# Substitutions in a nanobody against RcsB

The target is the transcriptional regulatory protein RcsB from Burkholderiaceae.

Target sequence: MIAFTQRIKLAVADDHPLVILAIERLIANVQNIEIVCRAQDSTGLVEALETQECDVVIMDFYMPGGEHGDGIDLIKYIVEHHPKAAIVVLSMTTDADLIARALDAGANAVVSKQDRLELIYVAIVTVLAHEDYLGPSVRILLADANSANRVDLIRQKLTRRELDVIARYARGGNVTEIARELGRSVKTISAQKCAAMRKLDLSTDAELYRFAFDSGLVQAQRLGV
Starting nanobody sequence: QVQLVESGGGLVQAGGSLKVSCAASGRTSSIDMTAWFRQAPGKEREFVSGIDRNILIFYADSVKGRFTISRDNTKNTVSLQMDSLKPEDTAVYYCAAADGFPYLPLDPDGYDYWGQGTQVTVSS

Co-folded model of the target and the binder:
């Protein structure tokens, strides 16, 4: 068979041999992909990457027992030492924080093992076109978590008192009214508003109102209906 | 708004060769995937081969090593060279295309546009 395009070199890493076999069967339909690595842990994967060029790595998020770890640490390692390889994470995890951290660490695609495995074709095409890909279950998971995650992140950055002040201010309160409602001086409320805005990297009231609406902070303070 | 027209079908002896071609016209700039399917009498339409605009070339197991898909971007044409033909290859061959890369590239349901088909008959 004579190929019309350059060979795409694929590494597959998963500690479940049946997943590797399933991926092999999908790739058998694609003439111009060559699987150059079939590894069950990070040791085998990294050894293969050191000896061969690789265009795409499909890896499980949890792979115990390897010398280079798994998950976020392994993704960072591959990005640092093999930056030409695009990383596709194939995982059962439903932890939206771990998925977001995998993307931040440099994963180019995340596909759930609960979705159709044929999504590997779309993931490969997308990352080779230098774009990011999220499978449908992953998209839903991240969308559901974004509103709650943004509010939780705000709570982690701010003290309880700062949060009380910024939330009331974003709903249209003024410093004098908030001081009366919370039983504190105007000077204290103003300082807490400024501290909160500085911690959130906000410079103007307009930025604060926009941030509060986009993050869901105003909606999270809404009284029950 | 995409039209696909197949050509090049015909009658050929077993072991012979035939080339079918698919010409695309209309708003073709959004098409990333073009594929060949075939349908033998009494059977369902099955995937034969496909080519992504930029990256992937697909073959069904039954045609690997015998069929070669190719693309001529200047003519907006996708062709299927069929060598070592067998009577089992007898079918109507359909060209199909999808806007973007189809969610299910080996399944007819993944494709948006279809030609009317060209008959390929392989005699014993």
């Amino acid at each position: 068979m004579i190929a019309f395009t350059q060979r795409i070199k694929l590494a597959v890493a998963d500690d479940h041999p049946l997943v590797i076999l399933a991926i092999e069967r999908l790739i058998a339909n694609v003439q111009n992909i060559e699987i150059v690595c079939r590894a069950q842990d990070s040791t085998g994967l990294v050894e293969a990457l050191e000896t061969q060029e690789c265009d795409v790595v499909i890896m499980d998020f949890y792979m115990p027992g390897g010398e280079h770890g798994d998950g976020i640490d392994l993704i960072k390692y591959i990005v640092e030492h093999h930056p030409k390889a695009a990383i596709v994470v194939l995982s059962m995890t439903t932890d939206a924080d771990l998925i977001a951290r995998a993307l931040d660490a440099g994963a180019n695609a995340v596909v759930s093992k609960q979705d159709r495995l044929e999504l590997i074709y779309v993931a490969i095409v997308t990352v080779l076109a230098h774009e990011d890909y999220l499978g449908p279950s992953v998209r839903i998971l991240l969308a559901d978590a974004n509103s709650a995650n943004r509010v939780d992140l705000i709570r982690q950055k701010l003290t309880r008192r700062e949060l009380d002040v910024i939330a009331r201010y974003a709903r249209g309160g003024n410093v004098t009214e908030i001081a009366r409602e919370l039983g504190r001086s105007v000077k204290t409320i103003s300082a807490q508003k400024c501290a909160a805005m500085r911690k959130l990297d906000l410079s103007t009231d307009a930025e604060l109102y926009r941030f509060a609406f986009d993050s869901g902070l105003v909606q999270a303070q809404r009284l029950g209906v | 708004q995409v039209q696909l027209v197949e050509s090049g079908g015909g009658l050929v002896q077993a072991g012979g060769s035939l080339k079918v071609s698919c010409a695309a016209s209309g708003r073709t700039s959004s098409i990333d995937m073009t594929a060949w399917f075939r349908q033998a009498p009494g059977k369902e339409r099955e995937f034969v081969s496909g080519i992504d605009r930029n990256i992937l070339i697909f073959y069904a197991d039954s045609v690997k090593g015998r069929f070669t898909i190719s693309r001529d971007n200047t003519k907006n044409t996708v062709s299927l060279q069929m060598d070592s033909l067998k009577p089992e290859d007898t079918a109507v061959y359909y060209c199909a295309a999808a806007d973007g890369f189809p969610y299910l590239p080996l399944d007819p349901d993944g494709y948006d546009y279809w030609g009317q088909g060209t008959q390929v008959t392989v005699s014993s």

Every structure and binding effect discussed here is calculated; none has been measured.

1. The starting design is the first running best. Is it true, as my colleague thinks, that the G110E mutant is predicted to bind the target more poorly than this design? I would value your opinion.

Yes, your colleague is right, and the predicted loss is large. Gly110 sits in CDR3 and has no lasting contact with the target. With glutamate there, the model cannot place the binder reliably. The contacts do not explain this, though swapping the smallest residue for a bulky, charged one may disturb the loop. The starting design remains the running best.

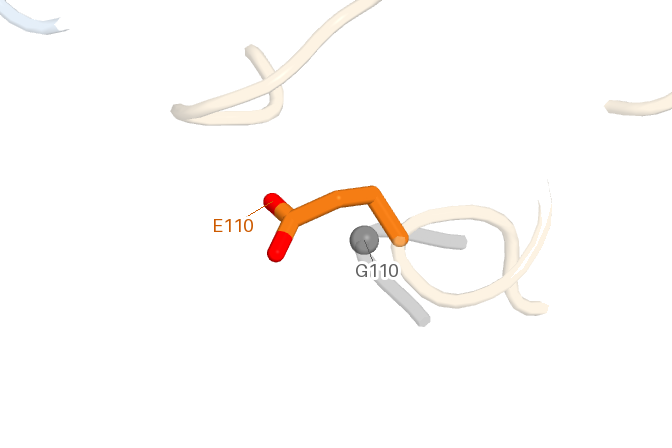
Close-up of G110E, with the old side chain in gray and the new one in orange; no target residue (these are shown in blue) is close enough to be drawn. Each close-up shows one of several predicted models, with close polar atoms joined by dashes; the description keeps to bonds found in a majority of the models.

2. Does the F58T substitution weaken or strengthen the predicted association of the binder with the target?

It weakens it, by a wide margin. Phe58, in CDR2, packs against the target's Val30 and Tyr121. The threonine mutant has no reliable modelled position, so its own contacts cannot be read. A likely reason is that threonine, smaller and more polar, fills this greasy spot poorly. Phe58 stays.

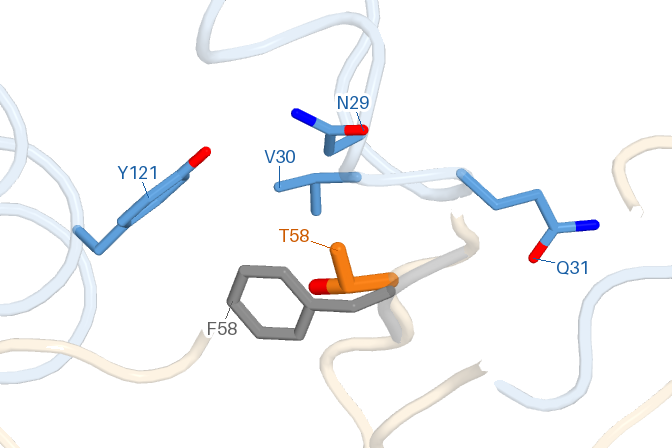
Close-up of F58T, laid onto the earlier design's pose, with target residues Asn29, Val30, Gln31 and Tyr121.

3. Evaluate the effect of Y103L on the predicted affinity of the binder for the target.

There is no discernible effect on predicted affinity. Tyr103, in CDR3, packs on the target's Leu119 and Pro136; leucine keeps the first contact and loses the second. Leucine is still hydrophobic, which may be why so little changes. The running best keeps Tyr103.

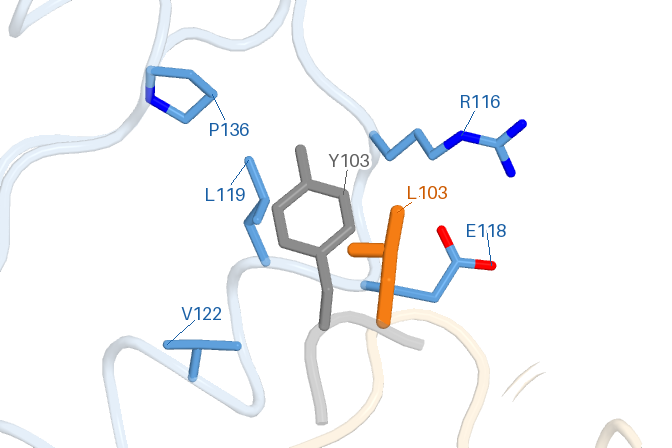
Close-up of Y103L, with target residues Arg116, Glu118, Leu119, Val122 and Pro136.

4. What is the predicted effect of Y103D, at the same CDR3 position, on binding to the target?

Positive, and strongly so. Asp103 still packs on the target's Leu119 but gives up Pro136, and in CDR2 the binder's Ile57 no longer packs on Asn32. These contacts alone do not account for the gain. One possibility is that the negative charge is favored by basic target residues in the area, such as Arg116, although no salt bridge appears in this model. Y103D is carried forward into the new running best.

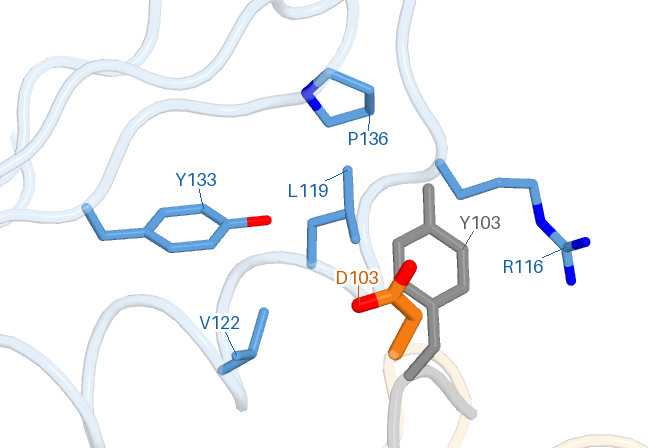
Close-up of Y103D, with target residues Arg116, Leu119, Val122, Tyr133 and Pro136.

5. Classify the predicted effect of L104S on binding to the target as increased, decreased, or unchanged.

Unchanged. Leu104, the next residue in CDR3, packs on the target's Arg116 and Glu118. Serine reaches the same two residues through hydrogen bonds instead. The polar contacts probably make up for the lost packing, which is reasonable beside two charged residues. The running best keeps Leu104.

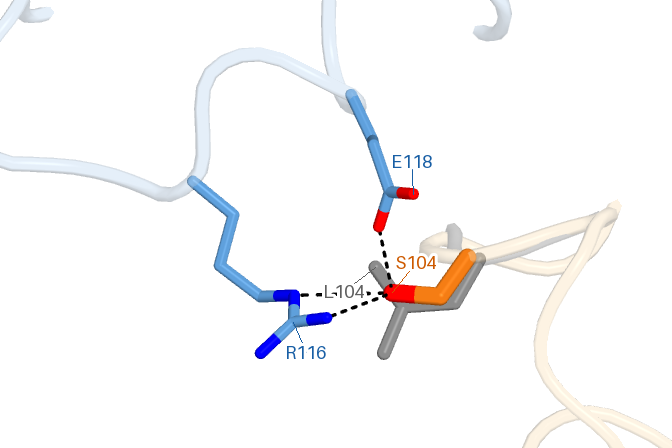
Close-up of L104S, with target residues Arg116 and Glu118.

6. Is predicted binding lost when F58L and G110E are made together?

Yes, predicted binding declines, though less drastically than for G110E alone in the starting design. Leu58 keeps Phe58's packing on the target's Val30 and Tyr121, while Glu110 comes only marginally near Thr159 and Arg161. The whole pose shifts, and the binder's Ile51 now packs on Phe4. Since Leu58 preserves its contacts, Glu110 is the likelier culprit, but this double mutant cannot settle the matter. Neither substitution is kept.

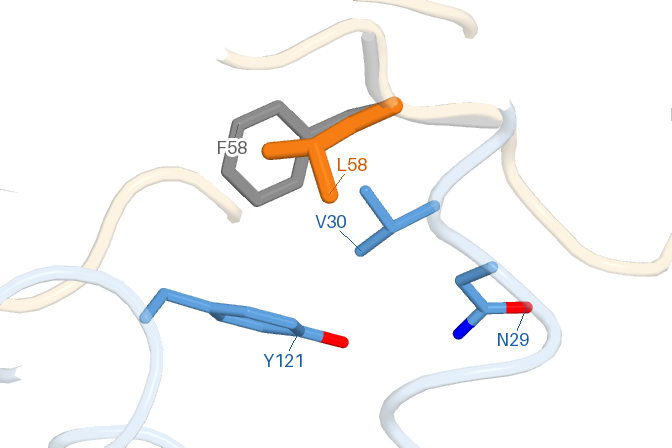
Close-up of F58L, with the old binder laid onto the new pose and target residues Asn29, Val30 and Tyr121.

7. Is it true, as my colleague thinks, that the L104Y mutant is predicted to bind the target more poorly than the running best? I would value your opinion.

No, it is predicted to bind more strongly. Tyr104 keeps the packing of Leu104 on the target's Arg116 and Glu118 and adds Leu119. Nearby in CDR3, the binder's Asp107 gains a salt bridge with Arg116. The larger aromatic side chain probably helps by covering more of the surface. L104Y joins Y103D in the running best.

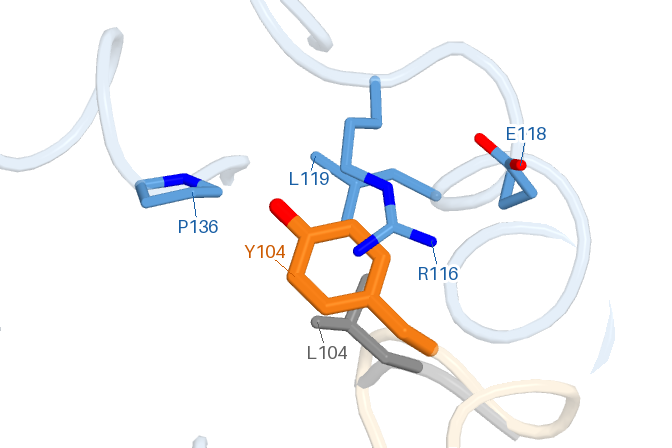
Close-up of L104Y, with the old binder laid onto the new pose and target residues Arg116, Glu118, Leu119 and Pro136.

8. Do Y104E and L106I, made together in CDR3, weaken or strengthen the predicted association of the binder with the target?

They weaken it severely. Beforehand, Tyr104 packs on the target's Arg116, Glu118 and Leu119, and Leu106 packs on Tyr121. The double mutant has no dependable modelled pose, so no new contacts can be credited. Glutamate at 104 gives up an aromatic ring and may be repelled by Glu118, but the share of each substitution is unknown. Tyr104 and Leu106 both stay.

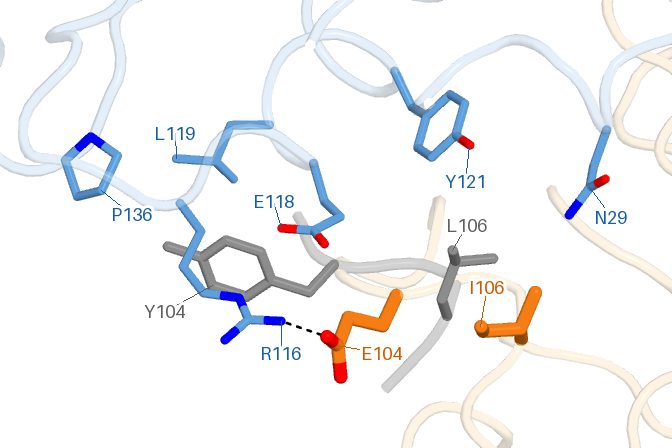
Close-up of Y104E and L106I, with target residues Asn29, Arg116, Glu118, Leu119, Tyr121 and Pro136.

9. Evaluate the effect of D103Y, which restores the starting residue in CDR3, on the predicted affinity of the binder for the target.

Predicted affinity decreases. Asp103 packs on the target's Leu119. Tyr103 keeps that contact, adds packing on Val122 and a hydrogen bond to Arg139, and the pose shifts. More contacts do not mean a better prediction here; the loss of a negative charge near basic residues may outweigh them. Asp103 is retained.

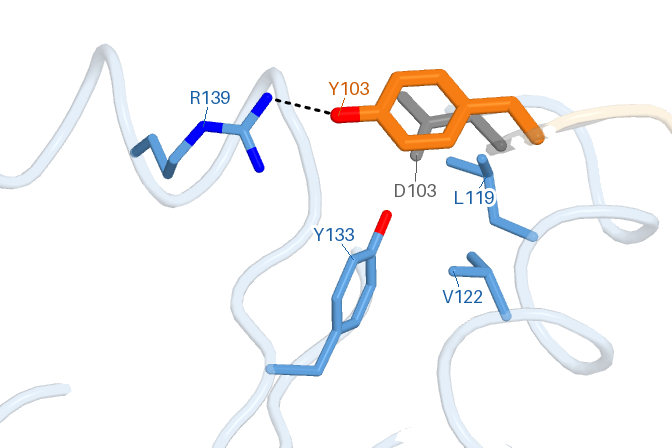
Close-up of D103Y, with target residues Leu119, Val122, Tyr133 and Arg139.

10. What is the predicted effect of P102L on binding to the target?

Negative, by a large margin. Pro102, in CDR3, only grazes the target's Val122, and with leucine in its place the binder has no trustworthy pose. So slight a contact cannot explain so large a loss. Proline is unusually rigid, and the loop may depend on that. The running best keeps Pro102.

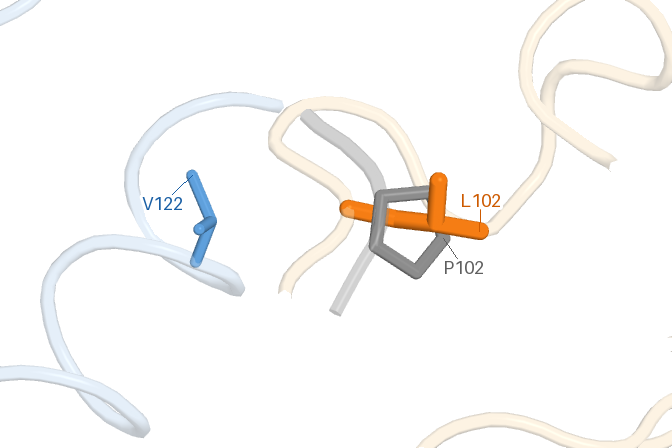
Close-up of P102L, laid onto the earlier design's pose, with target residue Val122.

11. Classify the predicted effect of D32S on binding to the target as increased, decreased, or unchanged.

Unchanged. Residue 32 lies in CDR1 and has no lasting contact with the target, either as aspartate or as serine. With nothing at the interface to lose, a neutral result is unsurprising. Asp32 stays.

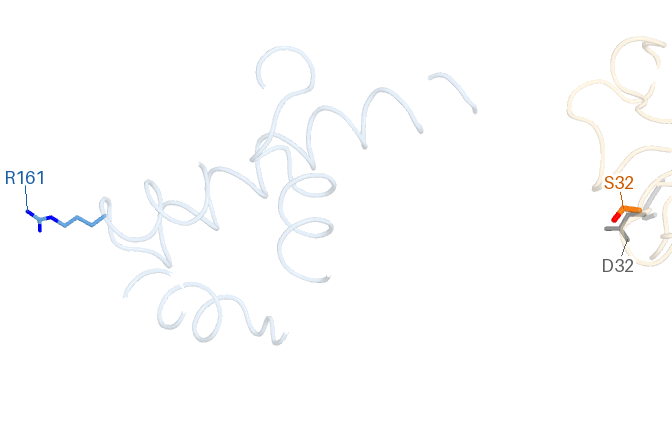
Close-up of D32S, with target residue Arg161.

12. Is predicted binding lost with I55Q?

No, it is preserved. Ile55, in CDR2, packs on the target's Ile8, Val125 and Leu128, and its backbone hydrogen-bonds to Asn32. Glutamine loses the packing but keeps the backbone bond. Around it, the binder's Asn54 gains Phe4 and Leu56 exchanges Val125 for Asn32, while Tyr59 stops packing on Gln31. The retained bond and the new contacts may offset the losses. The running best keeps Ile55.

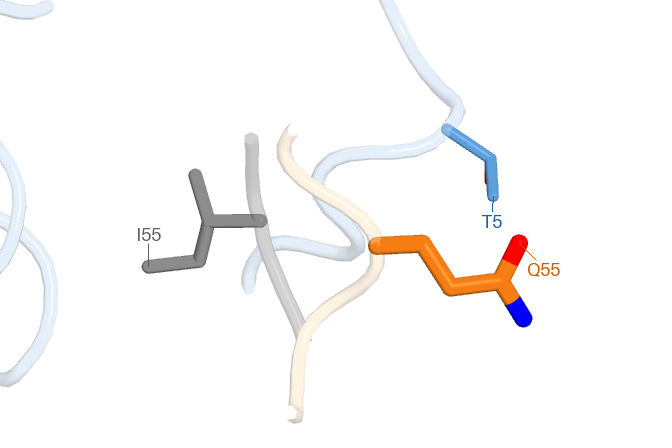
Close-up of I55Q, with the old binder laid onto the new pose and target residue Thr5.

13. Is it true, as my colleague thinks, that the F58H mutant is predicted to bind the target more poorly than the running best? I would value your opinion.

Yes, your colleague is right, and the predicted drop is large. Phe58 packs on the target's Val30 and Tyr121, and the histidine mutant has no reliable pose. Histidine is also aromatic but more polar, which suggests that a ring alone is not enough in this hydrophobic spot. Phe58 remains.

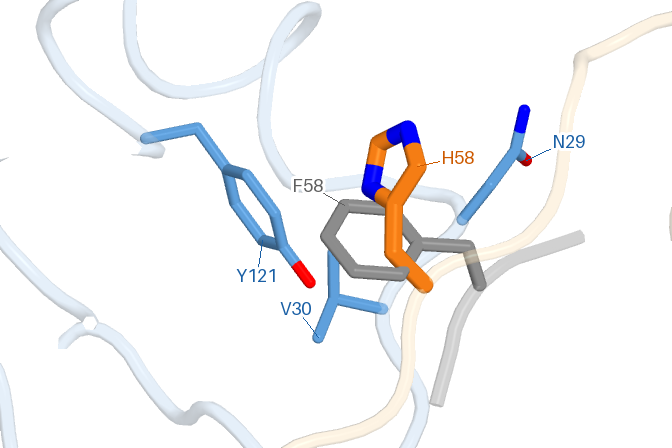
Close-up of F58H, with target residues Asn29, Val30 and Tyr121.

14. Do S30W, in CDR1, and Y104K, in CDR3, together weaken or strengthen the predicted association of the binder with the target?

They weaken it greatly. Residue 30 has no steady target contact before or after. Lys104 still packs on the target's Arg116 but loses Glu118 and Leu119, and its positive charge lies close to that of Arg116. Asp103 gains a salt bridge with Arg116 while Asp107 loses its own, and Leu106 no longer packs on Tyr121. Repulsion between like charges is a plausible cause, though the two substitutions are not separated. Neither is adopted.

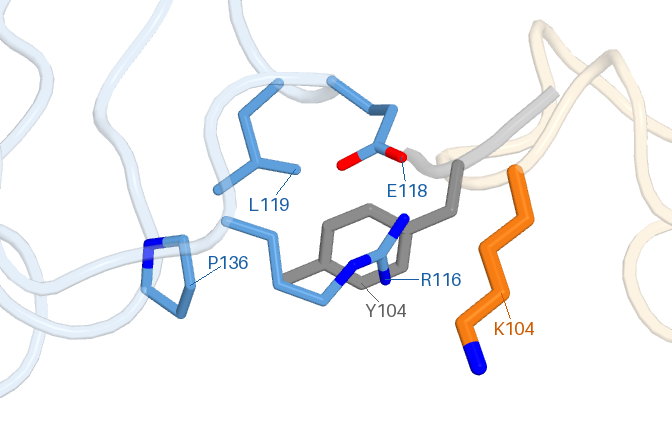
Close-up of Y104K, with target residues Arg116, Glu118, Leu119 and Pro136.

15. Evaluate the effect of D52L and F58L, made together in CDR2, on the predicted affinity of the binder for the target.

Predicted affinity increases. Asp52 scarcely meets the target's Val125, whereas Leu52 packs on it. Leu58 keeps Val30 and Tyr121 and adds Asn29. The binder's Arg53 also gains packing on Val125 and a salt bridge with Glu131, and Ile55 gains Ala129, while Phe101 loses Tyr121. Added hydrophobic contact probably contributes, but the pair must share the credit. Both substitutions are carried forward, alongside Y103D and L104Y.

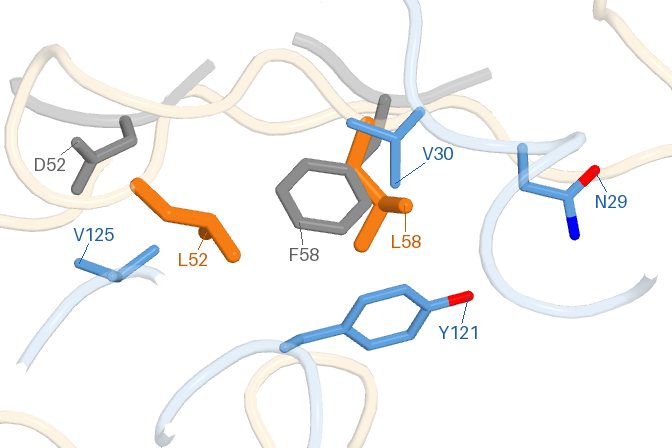
Close-up of F58L and D52L, with target residues Asn29, Val30, Tyr121 and Val125.

16. What is the predicted effect of P105Y on binding to the target?

Negative, and markedly so. Pro105, in CDR3, packs on the target's Tyr121, and Tyr105 does too. Elsewhere, Leu52 and Phe101 gain Tyr121 and Ile55 exchanges Ala129 for Val125, but Leu56 loses Ile124 and Asp103 loses Leu119. This mixed exchange does not explain so large a loss; the bulkier side chain may strain the loop. Pro105 stays.

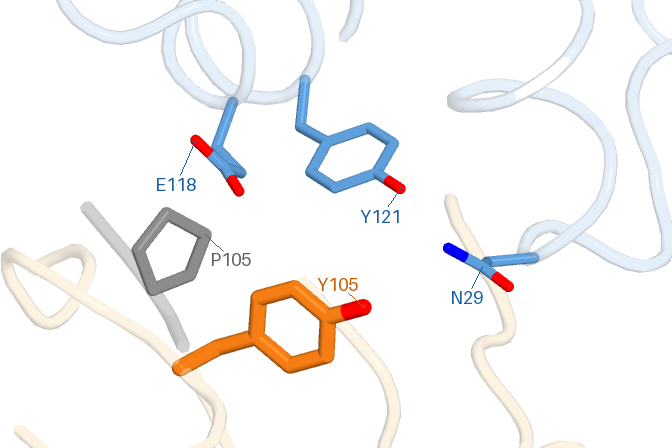
Close-up of P105Y, with target residues Asn29, Glu118 and Tyr121.

17. Classify the predicted effect of L106Y on binding to the target as increased, decreased, or unchanged.

Decreased, by a large margin. Leu106, in CDR3, packs on the target's Tyr121. Tyr106 keeps that contact and adds packing on Glu118 and a hydrogen bond to Asn29. However, Asp103 loses Pro136 and Asp107 loses its salt bridge with Arg116. The larger residue may gain its contacts at its neighbors' expense. Leu106 is retained.

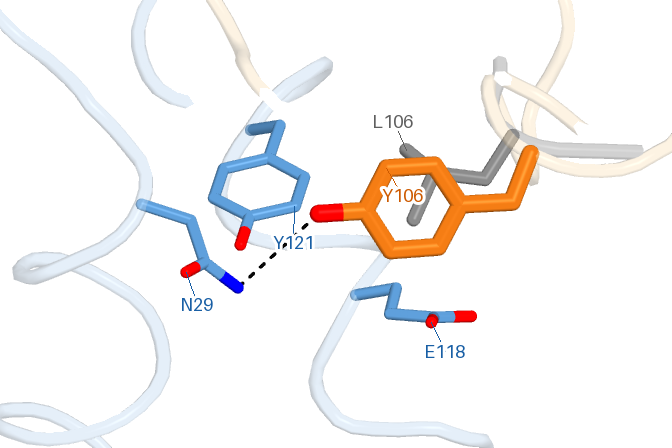
Close-up of L106Y, with target residues Asn29, Glu118 and Tyr121.

The overall best is therefore the running best from paragraph 15, which carries D52L, F58L, Y103D and L104Y and is predicted to bind far better than the starting design.

Final nanobody sequence: QVQLVESGGGLVQAGGSLKVSCAASGRTSSIDMTAWFRQAPGKEREFVSGILRNILILYADSVKGRFTISRDNTKNTVSLQMDSLKPEDTAVYYCAAADGFPDYPLDPDGYDYWGQGTQVTVSS

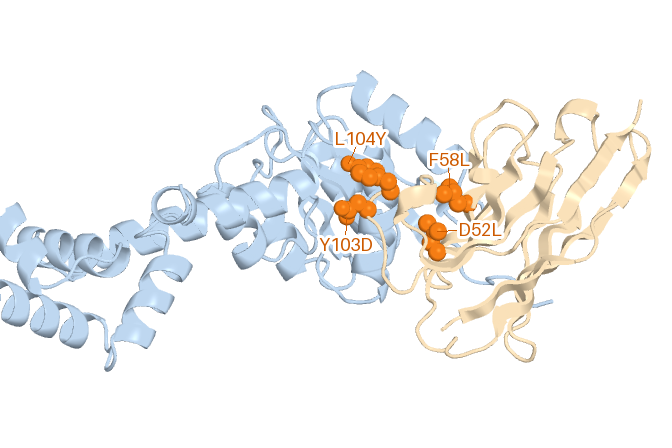
The whole final complex, with the target in pale blue, the binder in pale orange and the side chains that differ from the start as orange spheres.

What, then, does this target want from a binder? The predictions favor a hydrophobic CDR2. Position 58 faces the target's Val30 and Tyr121 and needs a greasy side chain: phenylalanine serves, leucine does well alongside D52L, and threonine and histidine are best avoided. Leucine at 52 adds contact with Val125, though its separate worth is untested. Position 55 tolerates glutamine, perhaps because its backbone bond to Asn32 survives; the backbones of Ile57 and Tyr59 also bond to the target, at Gln31, Asn32 and Asn29.

In CDR3, the predictions favor aspartate at 103, over both tyrosine and leucine. In the final model it forms a salt bridge with Arg139, and Asp107 forms one with Arg116. Position 104 lies between Arg116, Glu118 and Leu119 and does best with tyrosine; leucine and serine are roughly equal to each other, and glutamate and lysine look unwise, though each was tried only with a second substitution. Proline at 102 and 105 and leucine at 106 are best left alone, since the replacements tried there fare badly, with the isoleucine at 106 judged only alongside Y104E. Glycine at 110 also looks worth keeping, even though it touches nothing. More contacts are not a sufficient goal: D103Y and L106Y both add some and are still predicted to bind less well.